Designing a minibinder against a CarD-like protein

The target was a CarD-like/TRCF RNAP-interacting domain-containing protein from an unclassified Acidobacteriota bacterium, possibly just one domain of it.

Target sequence: MEIKEFKIGDKVVYPNHGLGVIEQIEKRATGDRMEEFLTLRIVANDSTVMVPRSNTANVGLRRVVTKKEVEEVFDVLKDTKITLYDDWKGRFQENSDKMRTGSITEVARVFKSLSHLALQKNLSYRERRMLDKAKYLIVSEIAEVERLPIDQVEAKIDRAVARGIKQVRDR

The starting point was a helical minibinder of 84 residues: SREILERALDAAERLYEAVEKGDDAKIRELASELSDLFDEYMEETQSDAFDIAENFLFDIKKGNAVFKFLIAQSIRDAIAEELQ

Backbone model:
Amino acid sequence: MEIKEFKIGDKVVYPNHGLGVIEQIEKRATGDRMEEFLTLRIVANDSTVMVPRSNTANVGLRRVVTKKEVEEVFDVLKDTKITLYDDWKGRFQENSDKMRTGSITEVARVFKSLSHLALQKNLSYRERRMLDKAKYLIVSEIAEVERLPIDQVEAKIDRAVARGIKQVRDR
Amino acid sequence: SREILERALDAAERLYEAVEKGDDAKIRELASELSDLFDEYMEETQSDAFDIAENFLFDIKKGNAVFKFLIAQSIRDAIAEELQ
């Protein structure tokens, strides 16, 4: 209950948008009624986003993960299992759905899957953008949780993925 | 690329009208059309000009009426700014 009640100063994740900070909570007139809005500052681009409090659950707004959940991300990245589809349209849609869950481990699965695919062939422009976004989302949240520099976390993530990716000769 | 933006602006105006009417099927159709146009523009220009706007296009179908209006307004503004 209280863990879903957002307050000014809370560090949150808006799925697909990334890490943000709640800067304001205020009522605003919207047409013929007053609605409560959260104003978030999105760290990646220093933009502000207003979300009605009644809509926060629908968009999947959440607090940053725990250190235990960070460990789970690294477990996902190091895991040698990789599921690949030949159907590019189904693959892109599934990865898009995972990105939009806002689950850091699902985003890690997207990052790992696309990293592996990129070793086998050129990614489409949309896939390259998704890979870069997935990496950023993971790195930025972990850096916040661990209080580590972005570049240090990025190096850890790169090493974890490299260890988990295994090449299978099947030519 | 200016042609893509002009098509996007037209779709964004129609999206705004669909939100006013509460026409959820049309909202979904136009959001998909706009997403495709944004991807085409960003690929052609090798930019991320509409990454933020595109994130919100997905959210429009999850929003209440107020949120849908905010998104539709934001989409029009983003396209107009890029056209300048």
């Amino acid at each position: 209950m209280e863990i879903k009640e957002f307050k000014i100063g809370d560090k949150v994740v808006y799925p697909n948008h990334g890490l943000g900070v709640i800067e304001q909570i205020e009522k605003r007139a919207t047409g013929d009624r007053m609605e409560e809005f959260l104003t978030l500052r999105i760290v990646a681009n220093d933009s502000t986003v207003m979300v009605p409090r009644s809509n926060t659950a629908n968009v999947g707004l959440r607090r940053v993960v725990t250190k235990k959940e960070v460990e789970e991300v690294f477990d996902v990245l190091k895991d040698t299992k990789i599921t690949l589809y030949d159907d590019w349209k189904g693959r892109f849609q599934e990865n898009s759905d995972k990105m939009r869950t806002g689950s850091i481990t699902e985003v890690a699965r997207v990052f790992k899957s696309l990293s592996h695919l990129a070793l086998q062939k050129n990614l489409s422009y949309r896939e390259r953008r998704m890979l870069d976004k997935a990496k950023y989302l993971i790195v930025s949240e972990i850096a916040e949780v661990e209080r580590l520099p972005i570049d240090q976390v990025e190096a850890k993530i790169d090493r974890a993925v490299a260890r988990g990716i295994k090449q299978v000769r099947d030519r | 690329s200016r042609e893509i933006l002009e098509r996007a602006l037209d779709a964004a105006e129609r999206l705004y009208e669909a939100v006013e009417k509460g026409d959820d099927a049309k909202i979904r159709e136009l959001a998909s059309e706009l997403s495709d146009l944004f991807d085409e523009y960003m690929e052609e220009t090798q930019s991320d000009a509409f990454d933020i706007a595109e994130n919100f296009l997905f959210d429009i179908k999850k929003g209440n009426a107020v949120f849908k209006f905010l998104i539709a307004q934001s989409i029009r503004d983003a396209i107009a700014e890029e056209l300048q």

The site on the target ran from a helical patch bearing Tyr125, Arg126, Arg129 and Lys133, past Tyr14, His17 and Arg100, to strands and loops around Phe37, Met50, Pro52 and Asn55. All structures and outcomes here came from computer models, and none was checked at the bench.

Each round altered the current lead, meaning the best design up to that point. Mutated residues always belong to the binder, and the partners they touch belong to the target.

Round 1. We began in helix 4 with methionine in place of Phe67, which had rested on Pro52. The prediction was that this might make the binder more potent than the starting design. Met67 kept Pro52 and also reached the target's Val51 and Asn55, so a flexible chain probably followed this surface better than a rigid ring. The variant became the current lead.

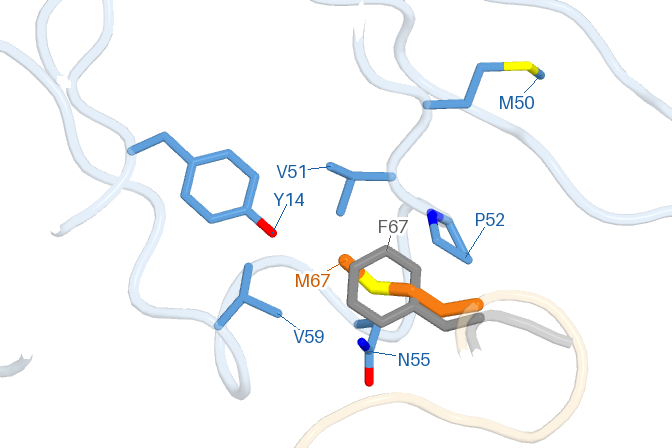
Methionine in place of Phe67 near the target's Val51, Pro52 and Asn55, with the old side chain gray, the new one orange and target residues blue. The close-ups each come from a single predicted structure, whose polar contacts are dashed; only those that persist from model to model count as bonds in the text.

Round 2. Next came serine in place of Asp51, lysine in place of Glu54 and isoleucine in place of Val66. Both acids had formed salt bridges with Arg129, and the valine had lain against Thr30 and Phe37. The model flagged the trio as probably looser than the current lead, which stayed. Ile66 kept the same partners, but Ser51 only grazed Arg129 and Lys54 found no stable contact. The binder's Asp39 also lost its bridge to Arg129, and its Met67 left Pro52. Stripping negative charge from around the arginine was the likeliest cost.

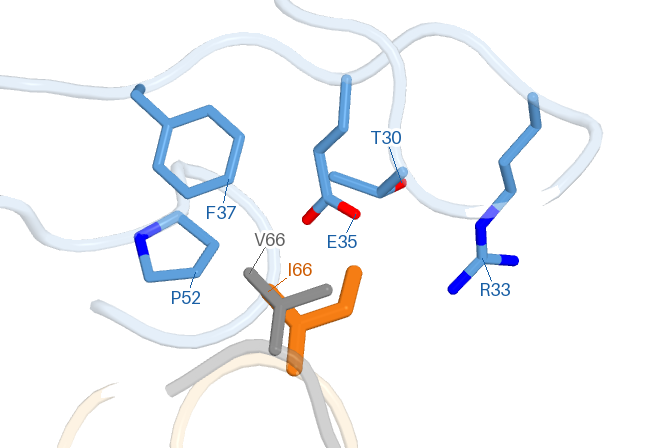
Isoleucine in place of Val66, with the target's Thr30, Glu35 and Phe37.

Round 3. This round put glutamine in place of Met42, tyrosine in place of Phe56 and valine in place of Leu70. The methionine had leaned on Arg129, the phenylalanine on His17 and Val49, and the leucine had just brushed Phe37 and Met50. With these in the sequence, predicted affinity was lower, and they were dropped. Yet Gln42 made a backbone hydrogen bond with Tyr125, Tyr56 added a hydrogen bond to the backbone of Met50, and Val70 settled against Phe37. These gains may not have repaid the lost packing at Arg129 and between the binder's Lys62 and the target's Asn58.

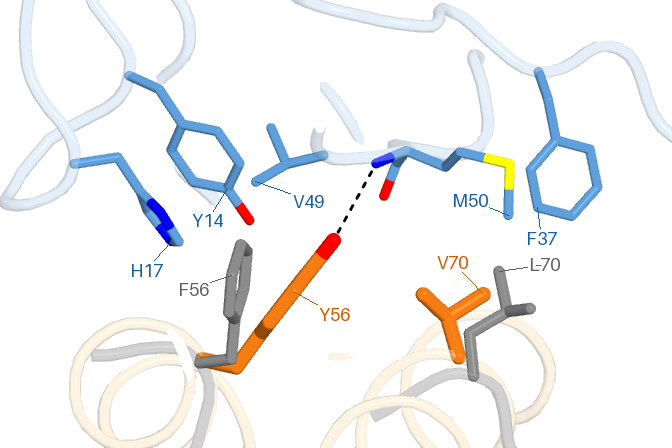
Tyrosine in place of Phe56 and valine in place of Leu70, with the target's His17, Phe37, Val49 and Met50.

Round 4. The sole mutation was tyrosine in place of Lys62, which had lain against Asn58. Swapped into the current lead, it did not appreciably alter predicted binding, and the lysine stayed. Tyr62 kept Asn58, packed and hydrogen-bonded with Arg100, and made a backbone hydrogen bond with the target's Asn55. Meanwhile the binder's own Asn55 lost its hydrogen bond to the target's Asn16, so gains and losses perhaps cancelled.

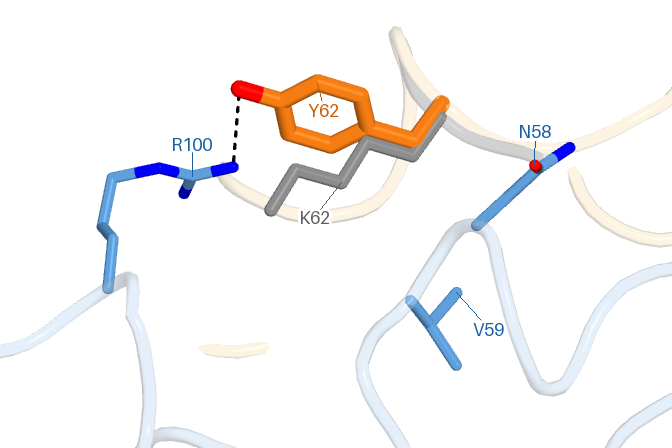
Tyrosine in place of Lys62, with the target's Asn58, Val59 and Arg100.

Round 5. Here we had tyrosine in place of the binder's Asn55 and glutamine in place of Met67. The asparagine had hydrogen-bonded to Asn16 and Lys133 and touched His17, while the methionine had covered the target's Val51, Pro52 and Asn55. With this pair, the binder was predicted to grip far worse, and the lead stood. The model could not place the variant reliably. A bulky ring in a close polar site, or an amide on a largely nonpolar patch, could each have been responsible.

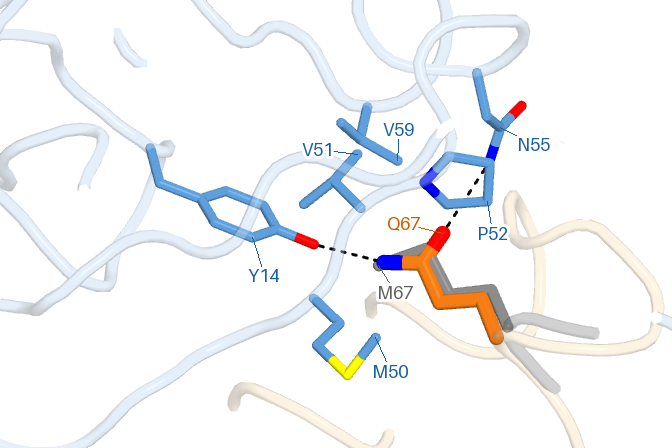
Glutamine in place of Met67, with the target's Val51, Pro52 and Asn55.

Round 6. The mutations were valine in place of Glu43, tyrosine in place of Asp51 and aspartate in place of Asn64. Glu43 had rested on Tyr125, Asp51 had paired with Arg129, and Asn64 had hydrogen-bonded to Ser54 and touched the target's Asn55. The variant's computed affinity came out behind the current lead's, so it was set aside. Val43 shifted to Arg126, and Tyr51 traded the salt bridge for packing against Arg129 and Lys133. Asp64 kept the bond to Ser54 but sat near Glu35, where like charges plausibly repelled.

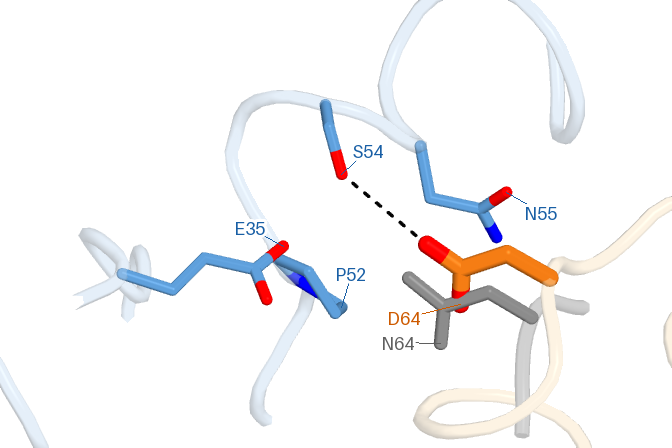
Aspartate in place of Asn64, with the target's Glu35, Ser54 and Asn55.

Round 7. We then saw histidine in place of Gly63, a loop residue that had scarcely met the target's Asn55. The model suggested this might leave the binder far less potent than the current lead, and it was discarded. No trustworthy complex emerged. Since the mutation stood alone, the position itself mattered despite its faint contact, probably because the loop or the nearby target surface left no room for a ring.

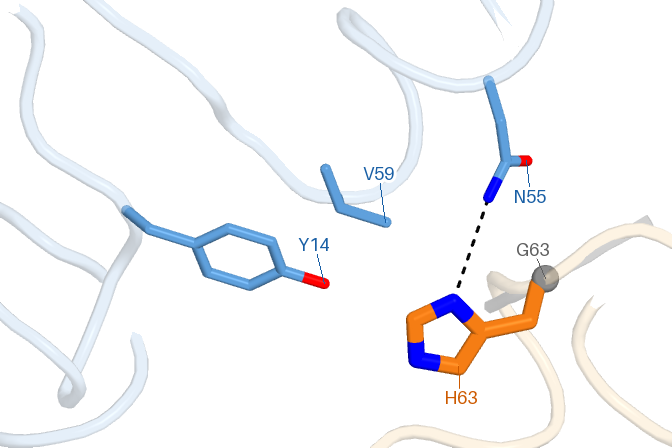
Histidine in place of Gly63, with the target's Tyr14, Asn55 and Val59.

Round 8. Helix 3 received isoleucine in place of Phe56 and tyrosine in place of Phe58. The first ring had sat against His17 and Val49, the second against Arg100. The pair was flagged as probably much looser than the current lead, and neither was kept. The binding arrangement was too uncertain to read. Isoleucine's branching near the backbone may have fitted poorly, though the added hydroxyl at 58 could not be cleared of blame.

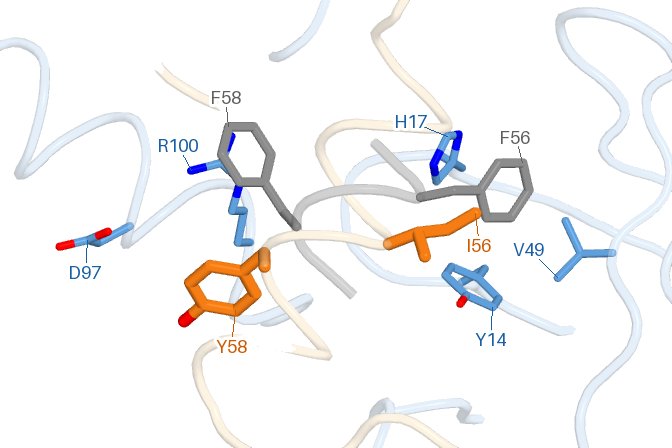
Isoleucine in place of Phe56 and tyrosine in place of Phe58, with the target's His17, Val49 and Arg100.

Round 9. The same helix took glutamate in place of Ile52, which had touched Asn45, and aspartate in place of Phe58, the partner of Arg100. Once both were in, expected affinity was far lower, and the lead was unchanged. The model gave no dependable fit. An acid beside an arginine sounds attractive, but both mutations replaced nonpolar packing with charges that are costly to remove from water, which may explain the result.

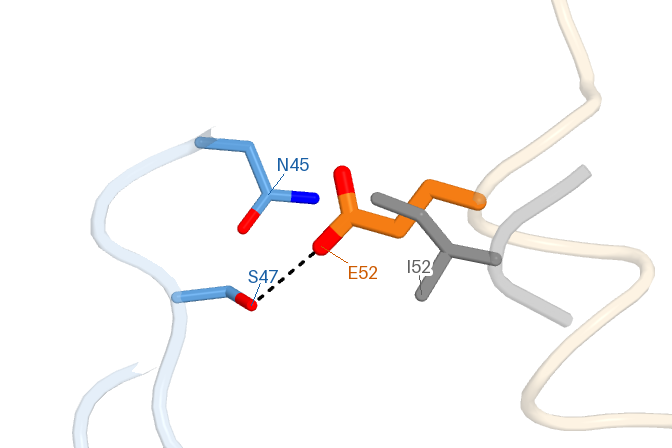
Glutamate in place of Ile52, with the target's Asn45 and Ser47.

Round 10. This variant had asparagine in place of Asp51, methionine in place of Phe56 and alanine in place of Gly63. Their predecessors had, respectively, bridged to Arg129, covered His17 and Val49, and grazed the target's Asn55. Swapped in together, they boosted predicted binding, giving a new lead. Asn51 held Arg129 through a hydrogen bond, while Met56 only skimmed His17 and Ala63 skimmed the target's Asn55 and Asn58. The binder's Ile52 moved from Asn45 to the target's Ser47, and its Lys62 eased off Asn58. These contacts did not explain the gain, and no single mutation could claim it.

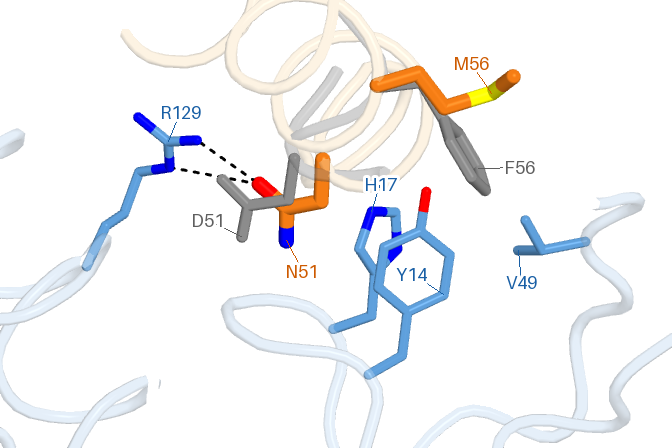
Methionine in place of Phe56 and asparagine in place of Asp51, with the target's His17, Val49 and Arg129.

Round 11. Now came leucine in place of Gln46, isoleucine in place of Asn64 and valine in place of Leu70. Gln46 had lightly touched Tyr125, Asn64 had hydrogen-bonded to the target's Ser54 and Asn55, and Leu70 had pressed on Phe37 and Pro52. So altered, the binder was expected to grip much worse, and it was not retained. Its position on the target was unresolved. Isoleucine's side chain cannot form hydrogen bonds, making position 64 a reasonable suspect.

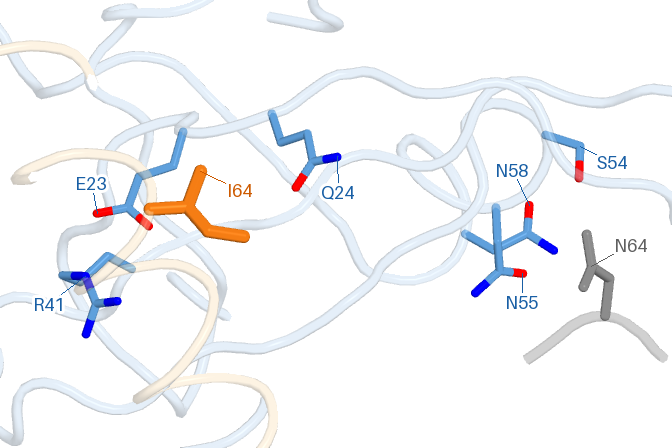
Isoleucine in place of Asn64, laid onto the earlier design's pose, with the target's Ser54, Asn55 and Asn58.

Round 12. We moved to histidine in place of Glu54, a salt-bridge partner of Arg129, and arginine in place of Ala63, which had brushed the target's Asn55 and Asn58. Set against the current lead, predicted affinity came out far behind, and both were dropped. There was no credible docking to inspect. The lost salt bridge and a large residue at 63 echoed rounds 2 and 7, and either might have sufficed.

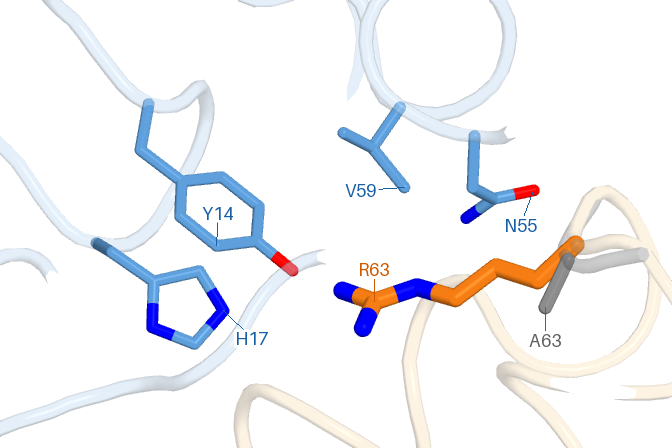
Arginine in place of Ala63, laid onto the earlier design's pose, with the target's Tyr14, Asn55 and Val59.

Round 13. This round brought leucine in place of Asp48, a loop residue without a lasting target contact, and methionine in place of Leu70, which had rested on Phe37 and Pro52. The prediction was that they might make the binder more potent, and the variant became the current lead. Leu48 lay against Arg129, whose long hydrocarbon stem can support nonpolar packing. Met70 kept both partners and added Met50, while the binder's Met67 exchanged Val51 for Val59. Broader nonpolar coverage probably helped, though the two mutations were never separated.

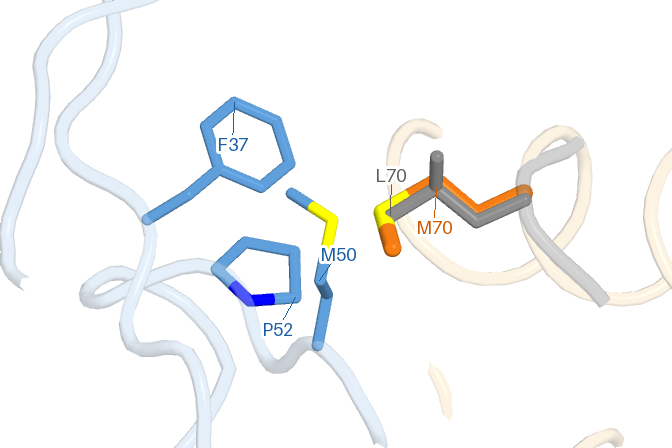
Methionine in place of Leu70, with the target's Phe37, Met50 and Pro52.

Round 14. The mutations were tyrosine in place of Met42, phenylalanine in place of the binder's Ser47 and threonine in place of Ala63. Met42 had leaned on Arg129, Ser47 had made a backbone hydrogen bond with Tyr125, and Ala63 had grazed the target's Asn55. The model flagged the set as probably far looser, so the lead held. It could not settle on a complex. Every replacement was larger than the original, which suggested crowding without locating it.

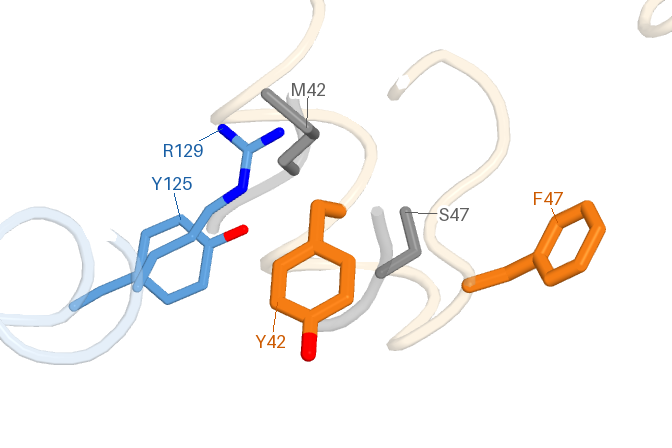
Tyrosine in place of Met42 and phenylalanine in place of the binder's Ser47, with the target's Tyr125 and Arg129.

Round 15. Next were isoleucine in place of Met42, methionine in place of Gln46 and lysine in place of Asp59. The first two had packed against Arg129 and Tyr125 respectively, and Asp59 had hydrogen-bonded to Tyr14 and His17. With these in the sequence, computed affinity was much lower, and none carried forward. No reliable contacts could be read. Lysine cannot accept hydrogen bonds as aspartate does, so the charge reversal was a plausible cause.

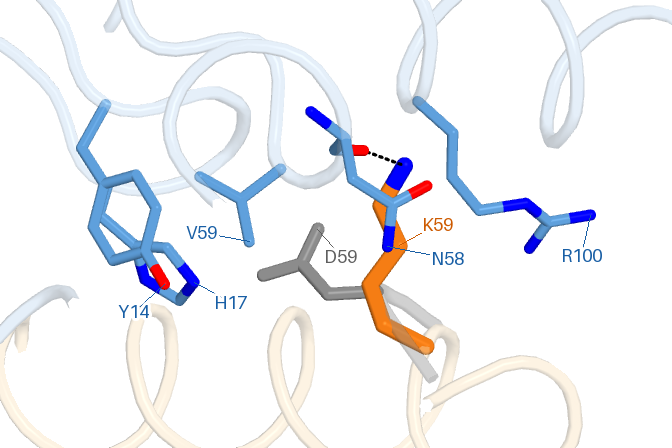
Lysine in place of Asp59, with the target's Tyr14, His17 and Arg100.

Round 16. Here we had leucine in place of Met56, glutamate in place of Ala63 and isoleucine in place of Asn64. Met56 had by now settled against His17, Ala63 had skimmed the target's Asn55, and Asn64 had hydrogen-bonded to that residue and Ser54. Swapped into the current lead, they severely impaired predicted binding and were discarded. The placement was again doubtful. Bulk at 63 and lost hydrogen bonds at 64 were familiar suspects, so little could be inferred about the leucine.

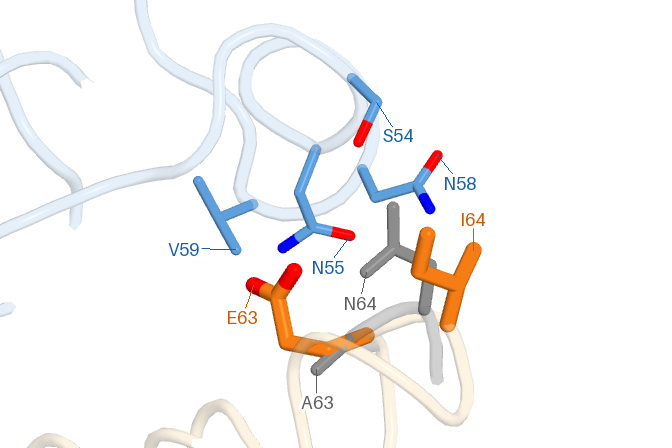
Isoleucine in place of Asn64 and glutamate in place of Ala63, laid onto the earlier design's pose, with the target's Ser54, Asn55 and Asn58.

Round 17. This variant carried glutamate in place of Asp39, methionine in place of Gln46 and proline in place of the binder's Ser47. Asp39 had bridged to Arg126 and Arg129, Gln46 had rested on Tyr125, and Ser47 had made a backbone hydrogen bond with it. The binder was predicted to grip far worse, leaving the lead in place. The model offered no convincing arrangement. Proline may have distorted the loop beside Tyr125, or the longer acid may have missed its arginines.

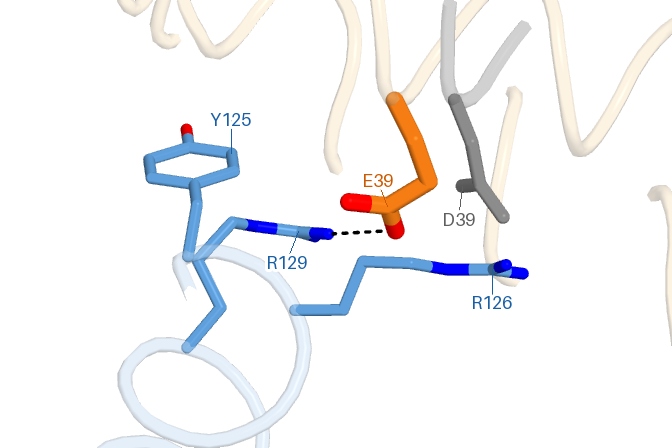
Glutamate in place of Asp39, with the target's Tyr125, Arg126 and Arg129.

Round 18. Tyrosine in place of Lys62 returned, with the lysine now only lightly touching the target's Asn55, Asn58, Val59 and Arg100. Its predicted affinity came out behind the current lead's, and the lysine stayed. Tyr62 packed on Asn58 and Val59 and made a backbone hydrogen bond with the target's Asn55, but lacked the Arg100 contacts of round 4. The binder's Met67 regained Val51, while its Ile52, Phe58 and Val66 lost the target's Ser47, Arg100 and Pro52 respectively. A previously neutral mutation apparently fitted less well once its surroundings had changed.

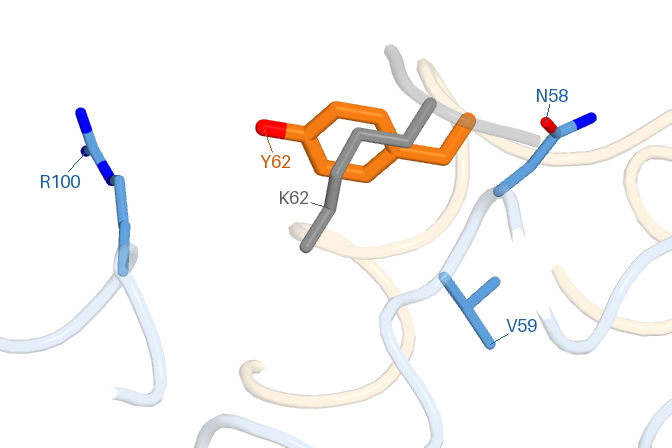
Tyrosine in place of Lys62, with the target's Asn58, Val59 and Arg100.

The best design overall was the one from round 13, carrying Leu48, Asn51, Met56, Ala63, Met67 and Met70. It was predicted to bind far better than the start, with a confidently modelled interface.

Final sequence: SREILERALDAAERLYEAVEKGDDAKIRELASELSDLFDEYMEETQSLAFNIAENMLFDIKKANAVMKFMIAQSIRDAIAEELQ

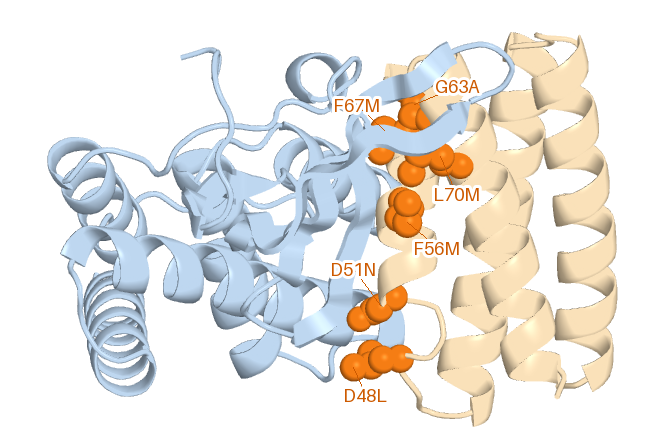
The whole final complex, with the target pale blue, the binder pale orange and the side chains that differ from the start as orange spheres.

So what did this target want? Around its Arg126 and Arg129, the predictions favored acids at binder positions 39 and 54, a hydrogen-bonding asparagine at 51, and nonpolar packing from Met42 and Leu48. The binder's Glu43, Gln46 and Ser47 attended to the target's Tyr125.

In the middle, they favored keeping the binder's Asn55 against the target's His17 and Lys133, and its Asp59 against Tyr14 and His17, with Ile52, Met56 and Phe58 supplying nonpolar contact. Further along, they favored asparagine at 64 for the target's Ser54 and Asn55, valine at 66, and flexible methionines at 67 and 70 around the target's Phe37, Met50 and Pro52.

The predictions argued against anything larger than alanine at 63, lysine in place of the acids at 54 or 59, charges at 52 and 58, and isoleucine or aspartate at 64, while tyrosine at 62 brought no benefit. Most of these preferences rested on grouped mutations, and only the gain from Met67, the penalty for His63 and the behavior of Tyr62 were seen in isolation.